# Substitutions in an antibody Fv against a YggL family protein

The target is a YggL family protein from Betaproteobacteria: MPLPANKQRSRRQRKKMHIGEFQELGFEYEVTPAAELAPQEQEVLMEKFLEEIILPRGLMLGGWLNDGFVSAFPRGSATEEDRQAVEAWLKAHVNGAQVKLSALKDAWYVED

The starting Fv, with heavy (HC) and light (LC) chains each numbered sequentially: VH: QVQLQESGPGLVKPSETLSLTCTVSGFTSKLVFYHWVRQAPGKGLEWLGVINLEGDAAYNTPFTSRLTISVDTSKNQFSLKLSSVTAADTAVYYCARYDLQAADHWGQGTLVTVSS VL: EIVLTQSPDFQSVTPKEKVTITCRASQSVFNSLHWYQQKPDQSPKLLIKHTSTLASGIPSRFSGSGSGTDFTLTINSLEAEDAATYYCQQSLSFPVTFGQGTKLEIK

Folding the sequences together gives this model.
């Protein structure tokens, strides 16, 4: 769904809708392991990913080990520092992996 | 073994606040999140919002002005309050536990009817 | 928000036949697509998580496939107990969204 059309809205409405000065940002990641991981290995890595970097930074994850979206939880934006930390974690824990991250982008409203 | 059970009044008058509680029994992990989902009669599933055990909540956009989700860890309960209800809020309300990203446990659901 | 469109809305099927249900996402959800079964007057039950992984206790006649925007739930030999409504759900981003549902009935 695209961003809602611009209308005059109160500050409270903008905050609850996550628009304007209250826009919340996240980022995508894409990980290509050097060799395919067994399903159990992927589950262990996903749990570590959540426990070691995502949850302690106040972030939340959609997707899976190979592809996902990271955003702040319950509110706020992921930062460039978060993006760099996630990139470093993935490179360190998925041996030989190619890791690609998007720029920060809207976490609530889809852009093509 | 986790079990979830919704409870609350089955009838709410228009303009009033719908209030429900989900009681969770069994083990609760910090890696899981608790969600509210509703289903109007004859309709599909509609996600309302999510809460973690620390009380942090996020809400579906249409409900941000009317919906509050809260947690009472001392009672193993999560609650939903939806203000200013209309007939469109008549639905079966489910609480659900998401393991990572999919709802692997659901309550039995409770029908709430909004009627004058 | 990510819109999930299921097809068909309704299907009447003979037991023992193969059934396919599709779910199309308005943008890529990668493999973050899950399937639920809901029988009349019951809560939804998780069938398949992450596109193709069977949930605990789910019979092997159920399978899932796809990636990106196009996903399929397959029932390889339909049994009478499979009469239900099936929903897909994406978990890539908030808000969490569900498909509109596909109702299967037995002929």
């Amino acid at each position: 769904m695209p961003l809602p059309a611009n209308k005059q809205r109160s500050r409270r409405q903008r905050k609850k809708m996550h628009i304007g000065e209250f826009q919340e940002l996240g980022f995508e990641y894409e990980v290509t392991p050097a060799a395919e991981l067994a399903p159990q290995e992927q589950e262990v890595l996903m749990e570590k990913f959540l426990e070691e970097i995502i949850l302690p930074r106040g972030l939340m994850l959609g997707g899976w080990l190979n592809d996902g979206f990271v955003s702040a939880f319950p509110r706020g934006s992921a930062t460039e520092e978060d993006r760099q930390a996630v990139e470093a974690w993935l490179k360190a824990h998925v041996n030989g992996a190619q890791v690609k991250l998007s720029a920060l982008k809207d976490a609530w409203y889809v852009e093509d | 073994q986790v079990q979830l059970q919704e409870s609350g009044p089955g009838l709410v008058k228009p303009s009033e606040t719908l209030s429900l509680t989900c009681t969770v029994s069994g083990f609760t992990s910090k890696l899981v999140f608790y969600h509210w989902v509703r289903q109007a009669p004859g309709k599909g599933l509609e996600w309302l919002g999510v809460i973690n055990l620390e009380g942090d909540a996020a809400y579906n956009t249409p409900f941000t002005s009317r919906l509050t989700i809260s947690v009472d860890t001392s009672k193993n309960q999560f609650s939903l309050k939806l203000s200013s209800v209309t007939a469109a809020d008549t639905a079966v309300y489910y609480c659900a536990r998401y393991d990572l990203q999919a709802a692997d446990h659901w309550g039995q659901g409770t029908l709430v009817t909004v009627s004058s | 928000e990510i819109v999930l469109t299921q097809s068909p809305d309704f299907q009447s099927v003979t037991p023992k036949e193969k059934v396919t249900i599709t779910c199309r996402a308005s943008q890529s959800v990668f493999n973050s697509l899950h399937w639920y079964q809901q029988k009349p007057d019951q809560s939804p039950k998780l069938l398949i998580k992450h596109t193709s992984t069977l949930a605990s206790g789910i019979p092997s006649r159920f399978s899932g496939s796809g990636s990106g925007t196009d996903f399929t739930l397959t029932i390889n030999s339909l049994e009478a107990e499979d009469a239900a409504t099936y929903y897909c759900q994406q978990s890539l981003s908030f808000p969490v969204t569900f498909g509109q549902g596909t109702k299967l009935e037995i002929k």

All structures and binding outcomes described here come from computation, not from experiment.

## The light-chain CDR3 and the surface around target Phe73

What does LC L92Q, in CDR-L3, do to the starting design?

Result: Predicted affinity is about the same, and the starting design remains the current lead. LC Leu92 rests against target Phe69, whereas glutamine only grazes that ring and nearby residues. HC Gln101 loses its contact with target Gly62, but LC Ser91 gains a backbone hydrogen bond with target Gly63, which may offset the losses.

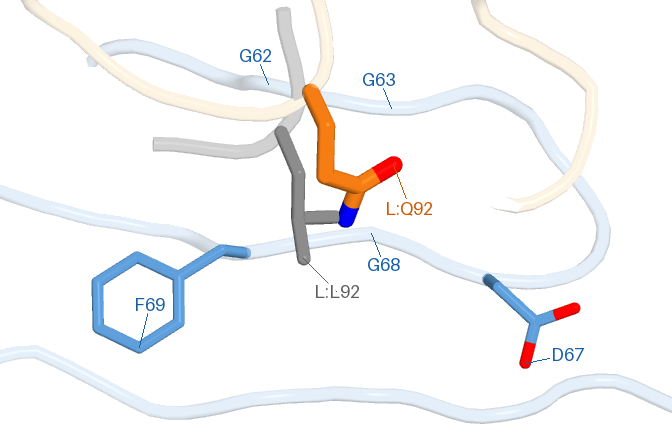
LC L92Q is shown with the old side chain in gray, the new one in orange, and target Gly62, Gly63, Asp67, Gly68 and Phe69 in blue. Throughout, dashed lines are the polar contacts of just the one model drawn; the discussion ignores those that don't recur across predictions.

How does HC F33Y, which adds a hydroxyl in CDR-H1, fare?

Result: This candidate is predicted to bind worse. HC Phe33 lies against target Phe73 in the current lead. The tyrosine version cannot be placed reliably on the target, so its contacts offer no explanation.

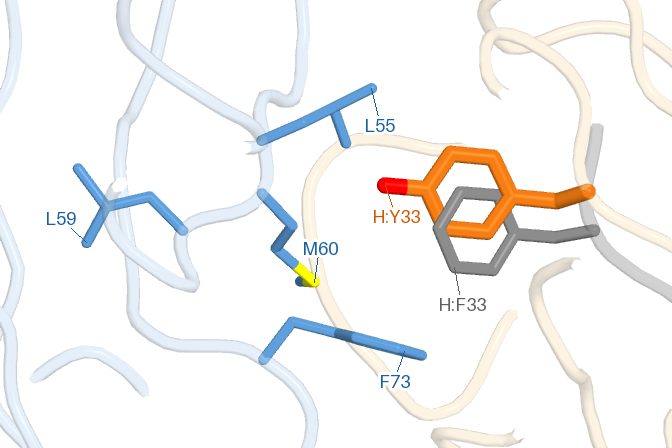
HC F33Y is shown with target Leu55, Leu59, Met60 and Phe73.

What happens when HC A57K puts a positive charge in CDR-H2?

Result: Predicted affinity falls. HC Ala57 sits at the margin of the interface, just brushing target Pro74. The modelled complex with lysine is too uncertain to show what the longer side chain does.

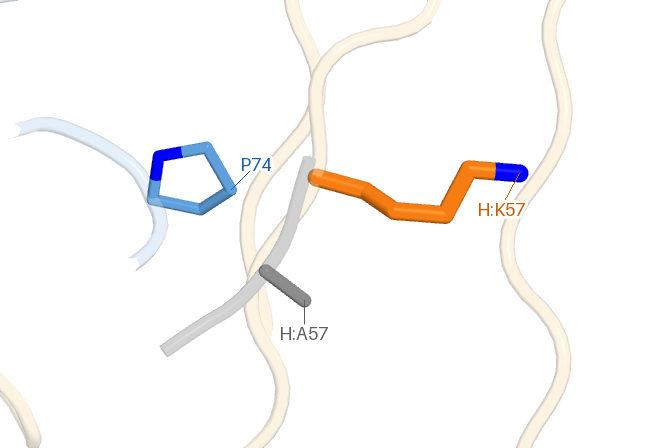
HC A57K appears beside target Pro74.

What is the effect of LC S93R in CDR-L3?

Result: Predicted affinity rises sharply, and this candidate becomes the current lead. LC Ser93 has no consistent partner, while arginine lies along target Phe69 and hydrogen-bonds to the backbone of target Asp106. Its long stem and hydrogen-donating tip seem well suited to reaching both. Elsewhere, HC Gln101 gains a hydrogen bond to the backbone of target Leu61, and LC Phe30 meets target Glu30.

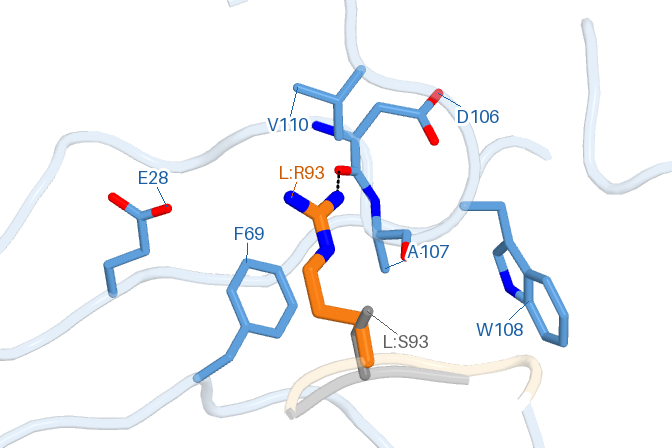
LC S93R is drawn among target Glu28, Phe69, Asp106, Ala107, Trp108 and Val110.

## The heavy-chain loops near target Met60, Phe73 and Glu47

What if HC F33V replaces the ring with a small branched side chain?

Result: Predicted affinity holds roughly steady, and the substitution is not kept. In the current lead, HC Phe33 touches target Met60 and Phe73, whereas valine makes no lasting contact. This suggests that the ring's contacts are not essential.

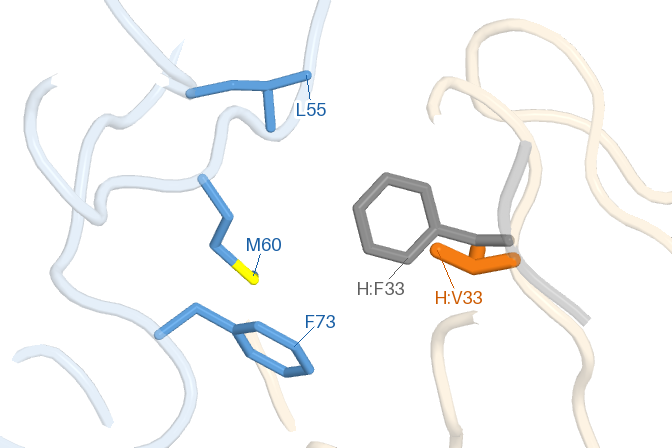
HC F33V is shown near target Leu55, Met60 and Phe73.

How does the complex respond to HC V50R in CDR-H2?

Result: The substitution is predicted to destabilize the complex greatly. HC Val50 sits against target Phe73, but arginine contacts target Met60 instead. HC Asn52 and Asp56 lose their respective contacts with target Phe73 and Pro74, and HC Gln101 loses its bond to target Leu61. A bulky, charged group probably disturbs this nonpolar patch more than new contacts elsewhere, with target Trp64 and Trp108, can repay.

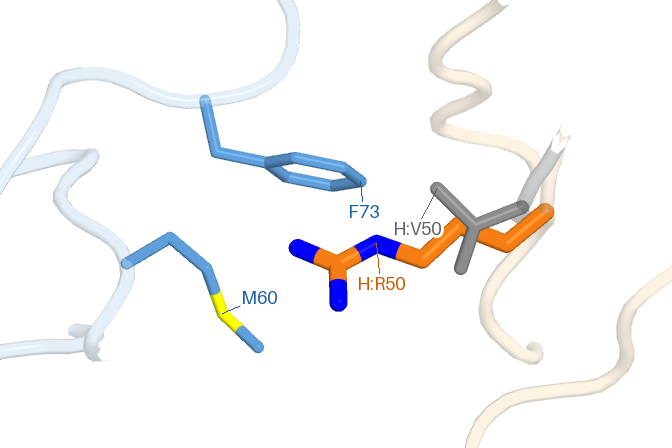
HC V50R appears with target Met60 and Phe73.

What comes of reversing a CDR-H3 charge with HC D99K?

Result: The candidate is predicted to bind better and becomes the current lead, retaining LC S93R. HC Asp99 does not consistently reach the target, and lysine only skims target Glu47. No salt bridge appears, so the benefit may come from a better charge match with this acidic helix. HC Leu100 also gains contact with target Glu43, although the links from HC Gln101 to target Leu61 and from LC Phe30 to target Glu30 disappear.

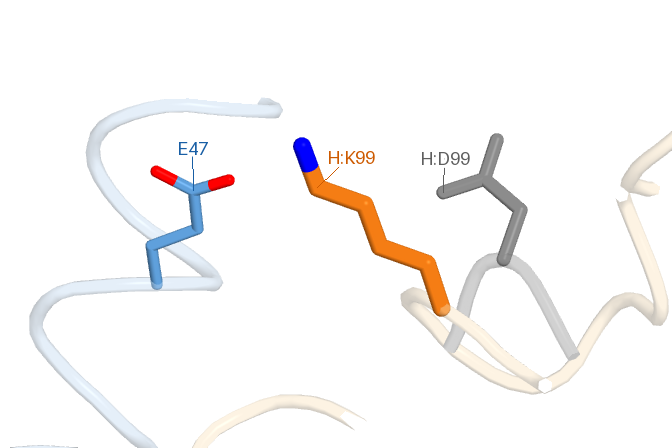
HC D99K is drawn next to target Glu47.

What does shortening a polar CDR-H2 side chain with HC N52S do?

Result: There is little change in predicted affinity, so asparagine stays. HC Asn52 leans on target Phe73, which serine hardly reaches. That contact appears to contribute little by itself.

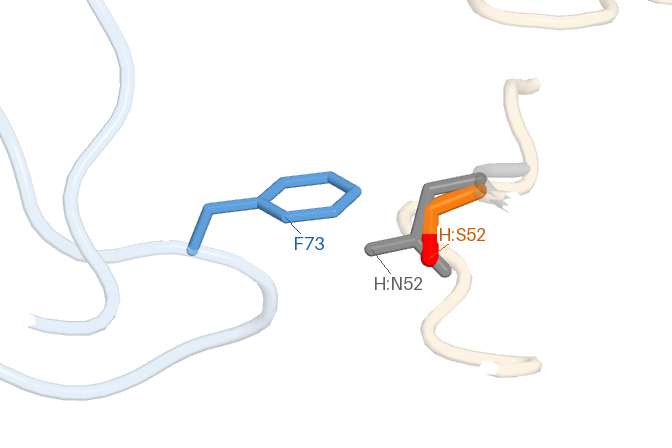
HC N52S is shown beside target Phe73.

How does HC A57K fare alongside LC S93R and HC D99K?

Result: Predicted affinity falls steeply. Alanine and lysine both make only glancing contact with target Phe73 and Pro74, and HC Asn52 comes away from target Phe73. HC N52S weakens that same contact at no clear cost, so the contacts leave this large drop unexplained.

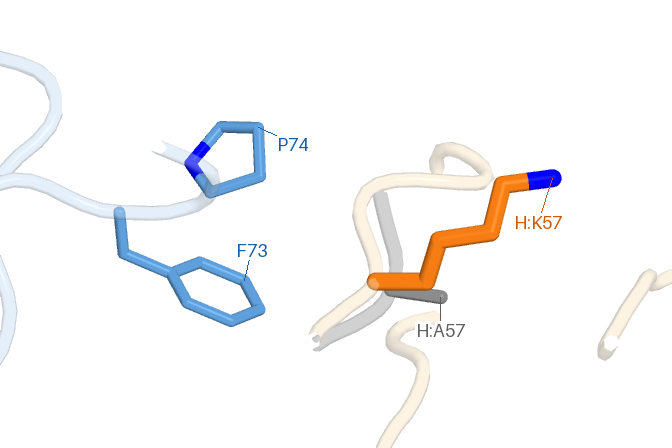
HC A57K appears with target Phe73 and Pro74.

What about a flexible nonpolar side chain, as in HC F33M?

Result: This candidate is predicted to bind worse. HC Phe33 now rests on target Met60, while methionine contacts target Phe73 instead. Since valine gives up both contacts without a clear penalty, the change of partner is unlikely to be the whole reason.

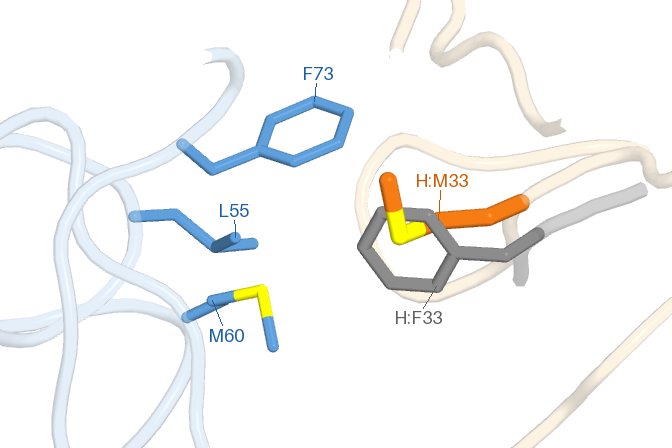
HC F33M is drawn with target Leu55, Met60 and Phe73.

## The target's C-terminal loop and acidic helix

What happens when LC R93Y exchanges arginine for an aromatic ring?

Result: The candidate is predicted to bind far worse. LC Arg93 contacts target Phe69 and here hydrogen-bonds to the backbone of target Asp106 and Ala107. Tyrosine keeps the Phe69 contact, touches target Val110 and hydrogen-bonds to target Glu28, but gives up the backbone bonds. As serine also lacks them, those bonds or the positive charge probably account for arginine's advantage.

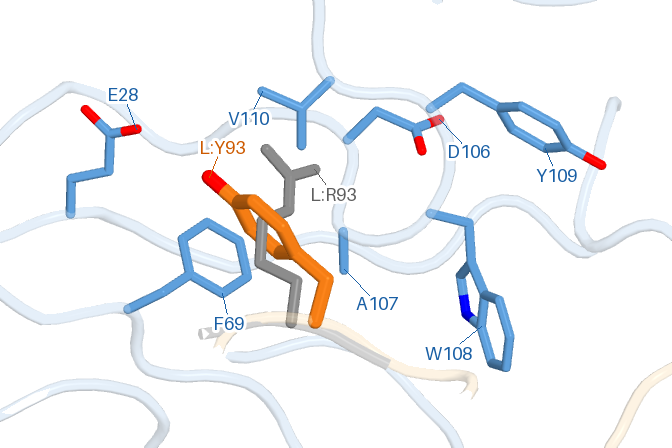
LC R93Y is shown with target Glu28, Phe69 and the stretch from Asp106 to Val110.

How does HC L31Y, in CDR-H1, affect the complex?

Result: It is predicted to destabilize the complex. HC Leu31 lies across target Glu47, Leu50 and Glu51 on one face of a helix. Tyrosine touches only Glu51 of these, and a new hydrogen bond to it apparently does not make up for a poorer fit.

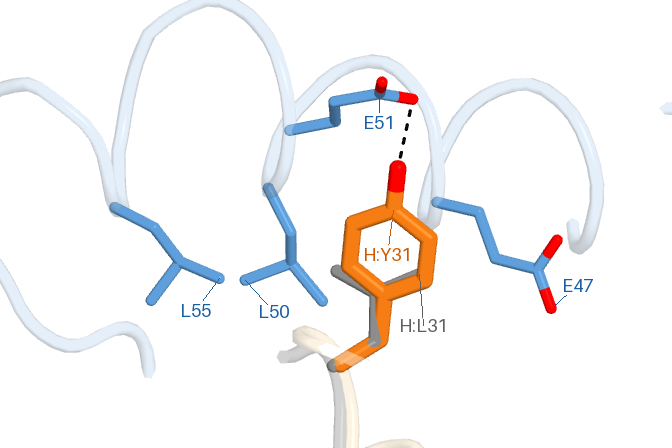
HC L31Y appears near target Glu47, Leu50, Glu51 and Leu55.

## CDR-H2 and the CDR1 loops of both chains

What does HC A57F do with a large uncharged ring?

Result: Predicted affinity falls. Like alanine, phenylalanine only brushes target Phe73 and Pro74, and HC Asn52 again loses contact with target Phe73. Taken with the lysine candidates, this suggests that bulk here may unsettle CDR-H2 while adding no useful contact.

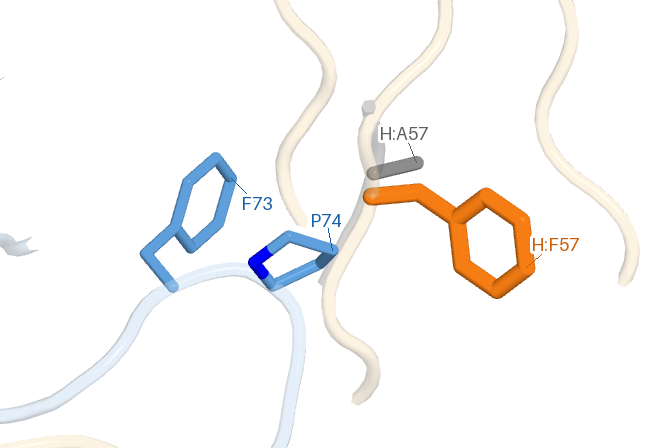
HC A57F is drawn beside target Phe73 and Pro74.

How does HC L31F, a ring without tyrosine's hydroxyl, compare with the current lead?

Result: It is predicted to bind much worse. Phenylalanine touches target Glu47, Leu50 and Glu51, just as leucine does. HC Lys30 gains a salt bridge with target Glu51, while LC Arg93 comes close to the like charge of target Lys105. These changes do not readily explain so large a loss, though both aromatic candidates hint that a rigid ring suits this site poorly.

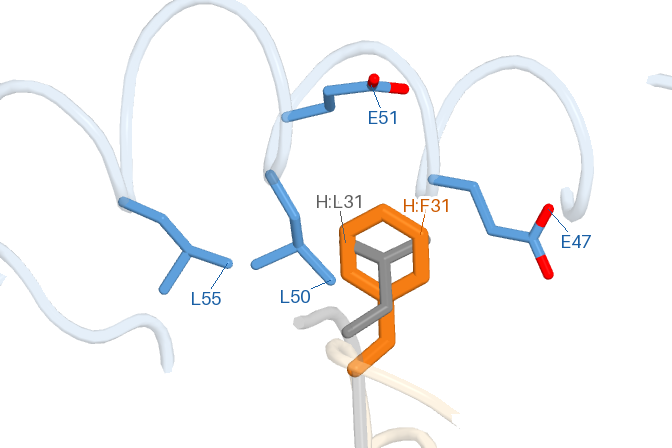
HC L31F is shown with target Glu47, Leu50, Glu51 and Leu55.

What follows from enlarging a CDR-H2 side chain with HC A58L?

Result: The substitution is predicted to stabilize the complex and joins LC S93R and HC D99K in the current lead. HC Ala58 touches target Phe73, and leucine extends that contact to target Pro74. Covering more of this nonpolar loop surface is the likely benefit.

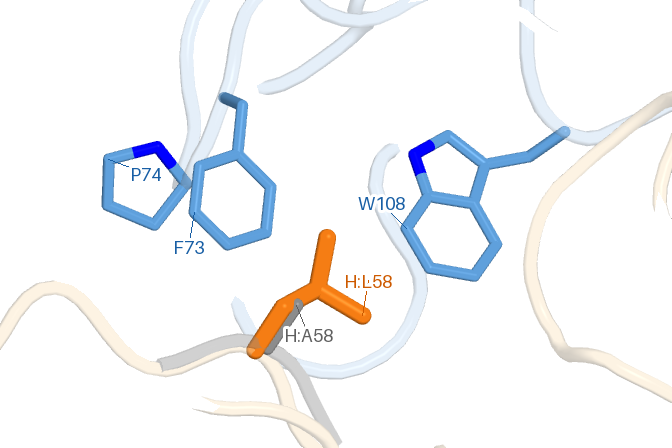
HC A58L appears with target Phe73, Pro74 and Trp108.

What does LC F30K do in CDR-L1?

Result: Predicted affinity is essentially unchanged, and phenylalanine is retained. Both side chains lie against target Glu28, Asp67 and Gly68, and lysine adds salt bridges to the acidic ones. The cost of stripping water from these charges may cancel their attraction.

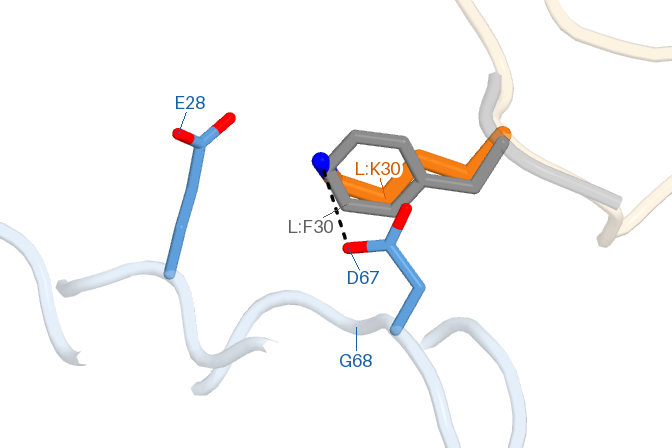
LC F30K is drawn among target Glu28, Asp67 and Gly68.

How does a positive charge in CDR-H1, from HC F33R, play out?

Result: Predicted affinity falls by a wide margin. In the current lead, HC Phe33 sits against target Leu55 and Met60. Arginine merely grazes target Leu55 and Phe73, and LC Phe94 loses its own contact with target Phe73. A charge is probably hard to accommodate among these nonpolar residues.

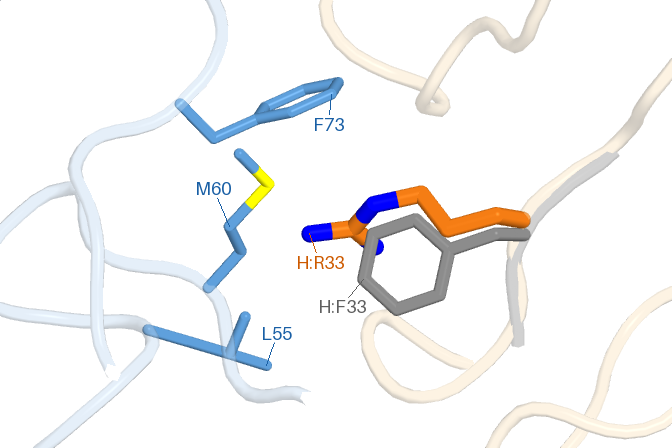
HC F33R is shown near target Leu55, Met60 and Phe73.

What does the branched, nonpolar HC F33I do at the same position?

Result: This candidate is predicted to bind worse. Isoleucine trades phenylalanine's contacts with target Leu55 and Met60 for a faint touch on the latter. The contacts do not reveal why it pays a penalty that the similar valine avoids in an earlier lead.

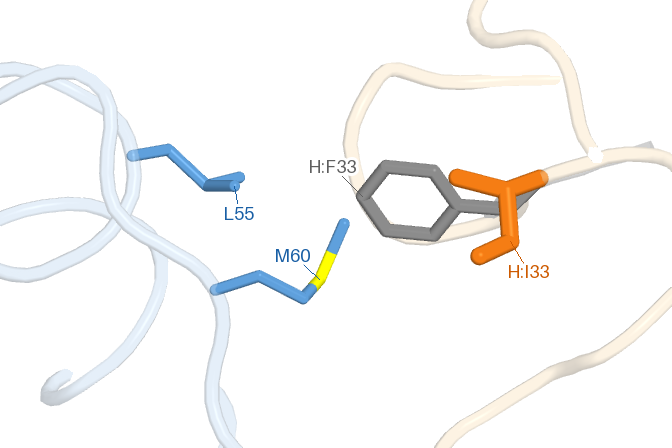
HC F33I appears beside target Leu55 and Met60.

## The whole interface

The best design combines HC A58L/D99K with LC S93R. It is predicted to bind far better than the starting design, and its interface is modelled with confidence.

Its sequence is: VH: QVQLQESGPGLVKPSETLSLTCTVSGFTSKLVFYHWVRQAPGKGLEWLGVINLEGDALYNTPFTSRLTISVDTSKNQFSLKLSSVTAADTAVYYCARYKLQAADHWGQGTLVTVSS VL: EIVLTQSPDFQSVTPKEKVTITCRASQSVFNSLHWYQQKPDQSPKLLIKHTSTLASGIPSRFSGSGSGTDFTLTINSLEAEDAATYYCQQSLRFPVTFGQGTKLEIK

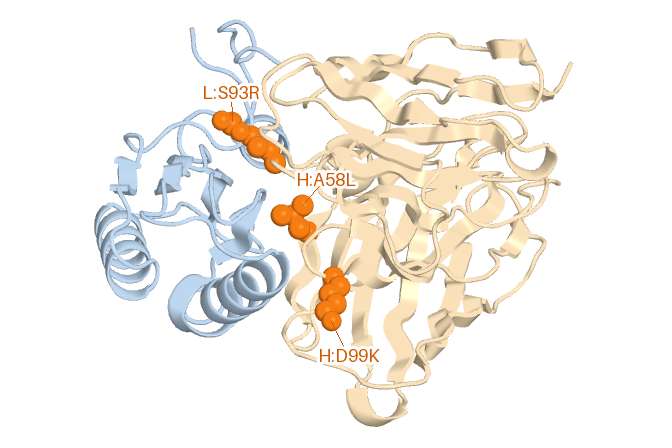
The final complex is shown with the target in pale blue, the binder in pale orange, and the side chains from HC A58L/D99K and LC S93R as orange spheres.

The predictions favor a long, positively charged hydrogen-bond donor at LC position 93. In the final model, arginine there lies on target Phe69, bonds to the backbone of target Asp106 and forms a salt bridge with target Glu28, despite the nearby target Lys105. Along the target's acidic helix, they favor lysine over aspartate at HC 99 and leucine over aromatic rings at HC 31. Around target Leu55, Met60, Phe73 and Pro74, they favor nonpolar side chains: leucine at HC 58, valine at HC 50 and phenylalanine at HC 33, where only valine proves a comparable alternative among those tried.

HC Leu100 and LC His50 also rest on target Trp64, HC Gln101 and LC Ser32 bond to the backbone of target Gly63, and LC Phe94 touches target Met60, Phe73 and Trp108, although no candidate tests these positions.

The predictions argue against arginine at HC 33 or 50, bulk at HC 57 and tyrosine at LC 93. Positive charge appears to help only at particular sites, and a new salt bridge or hydrogen bond does not by itself raise predicted affinity.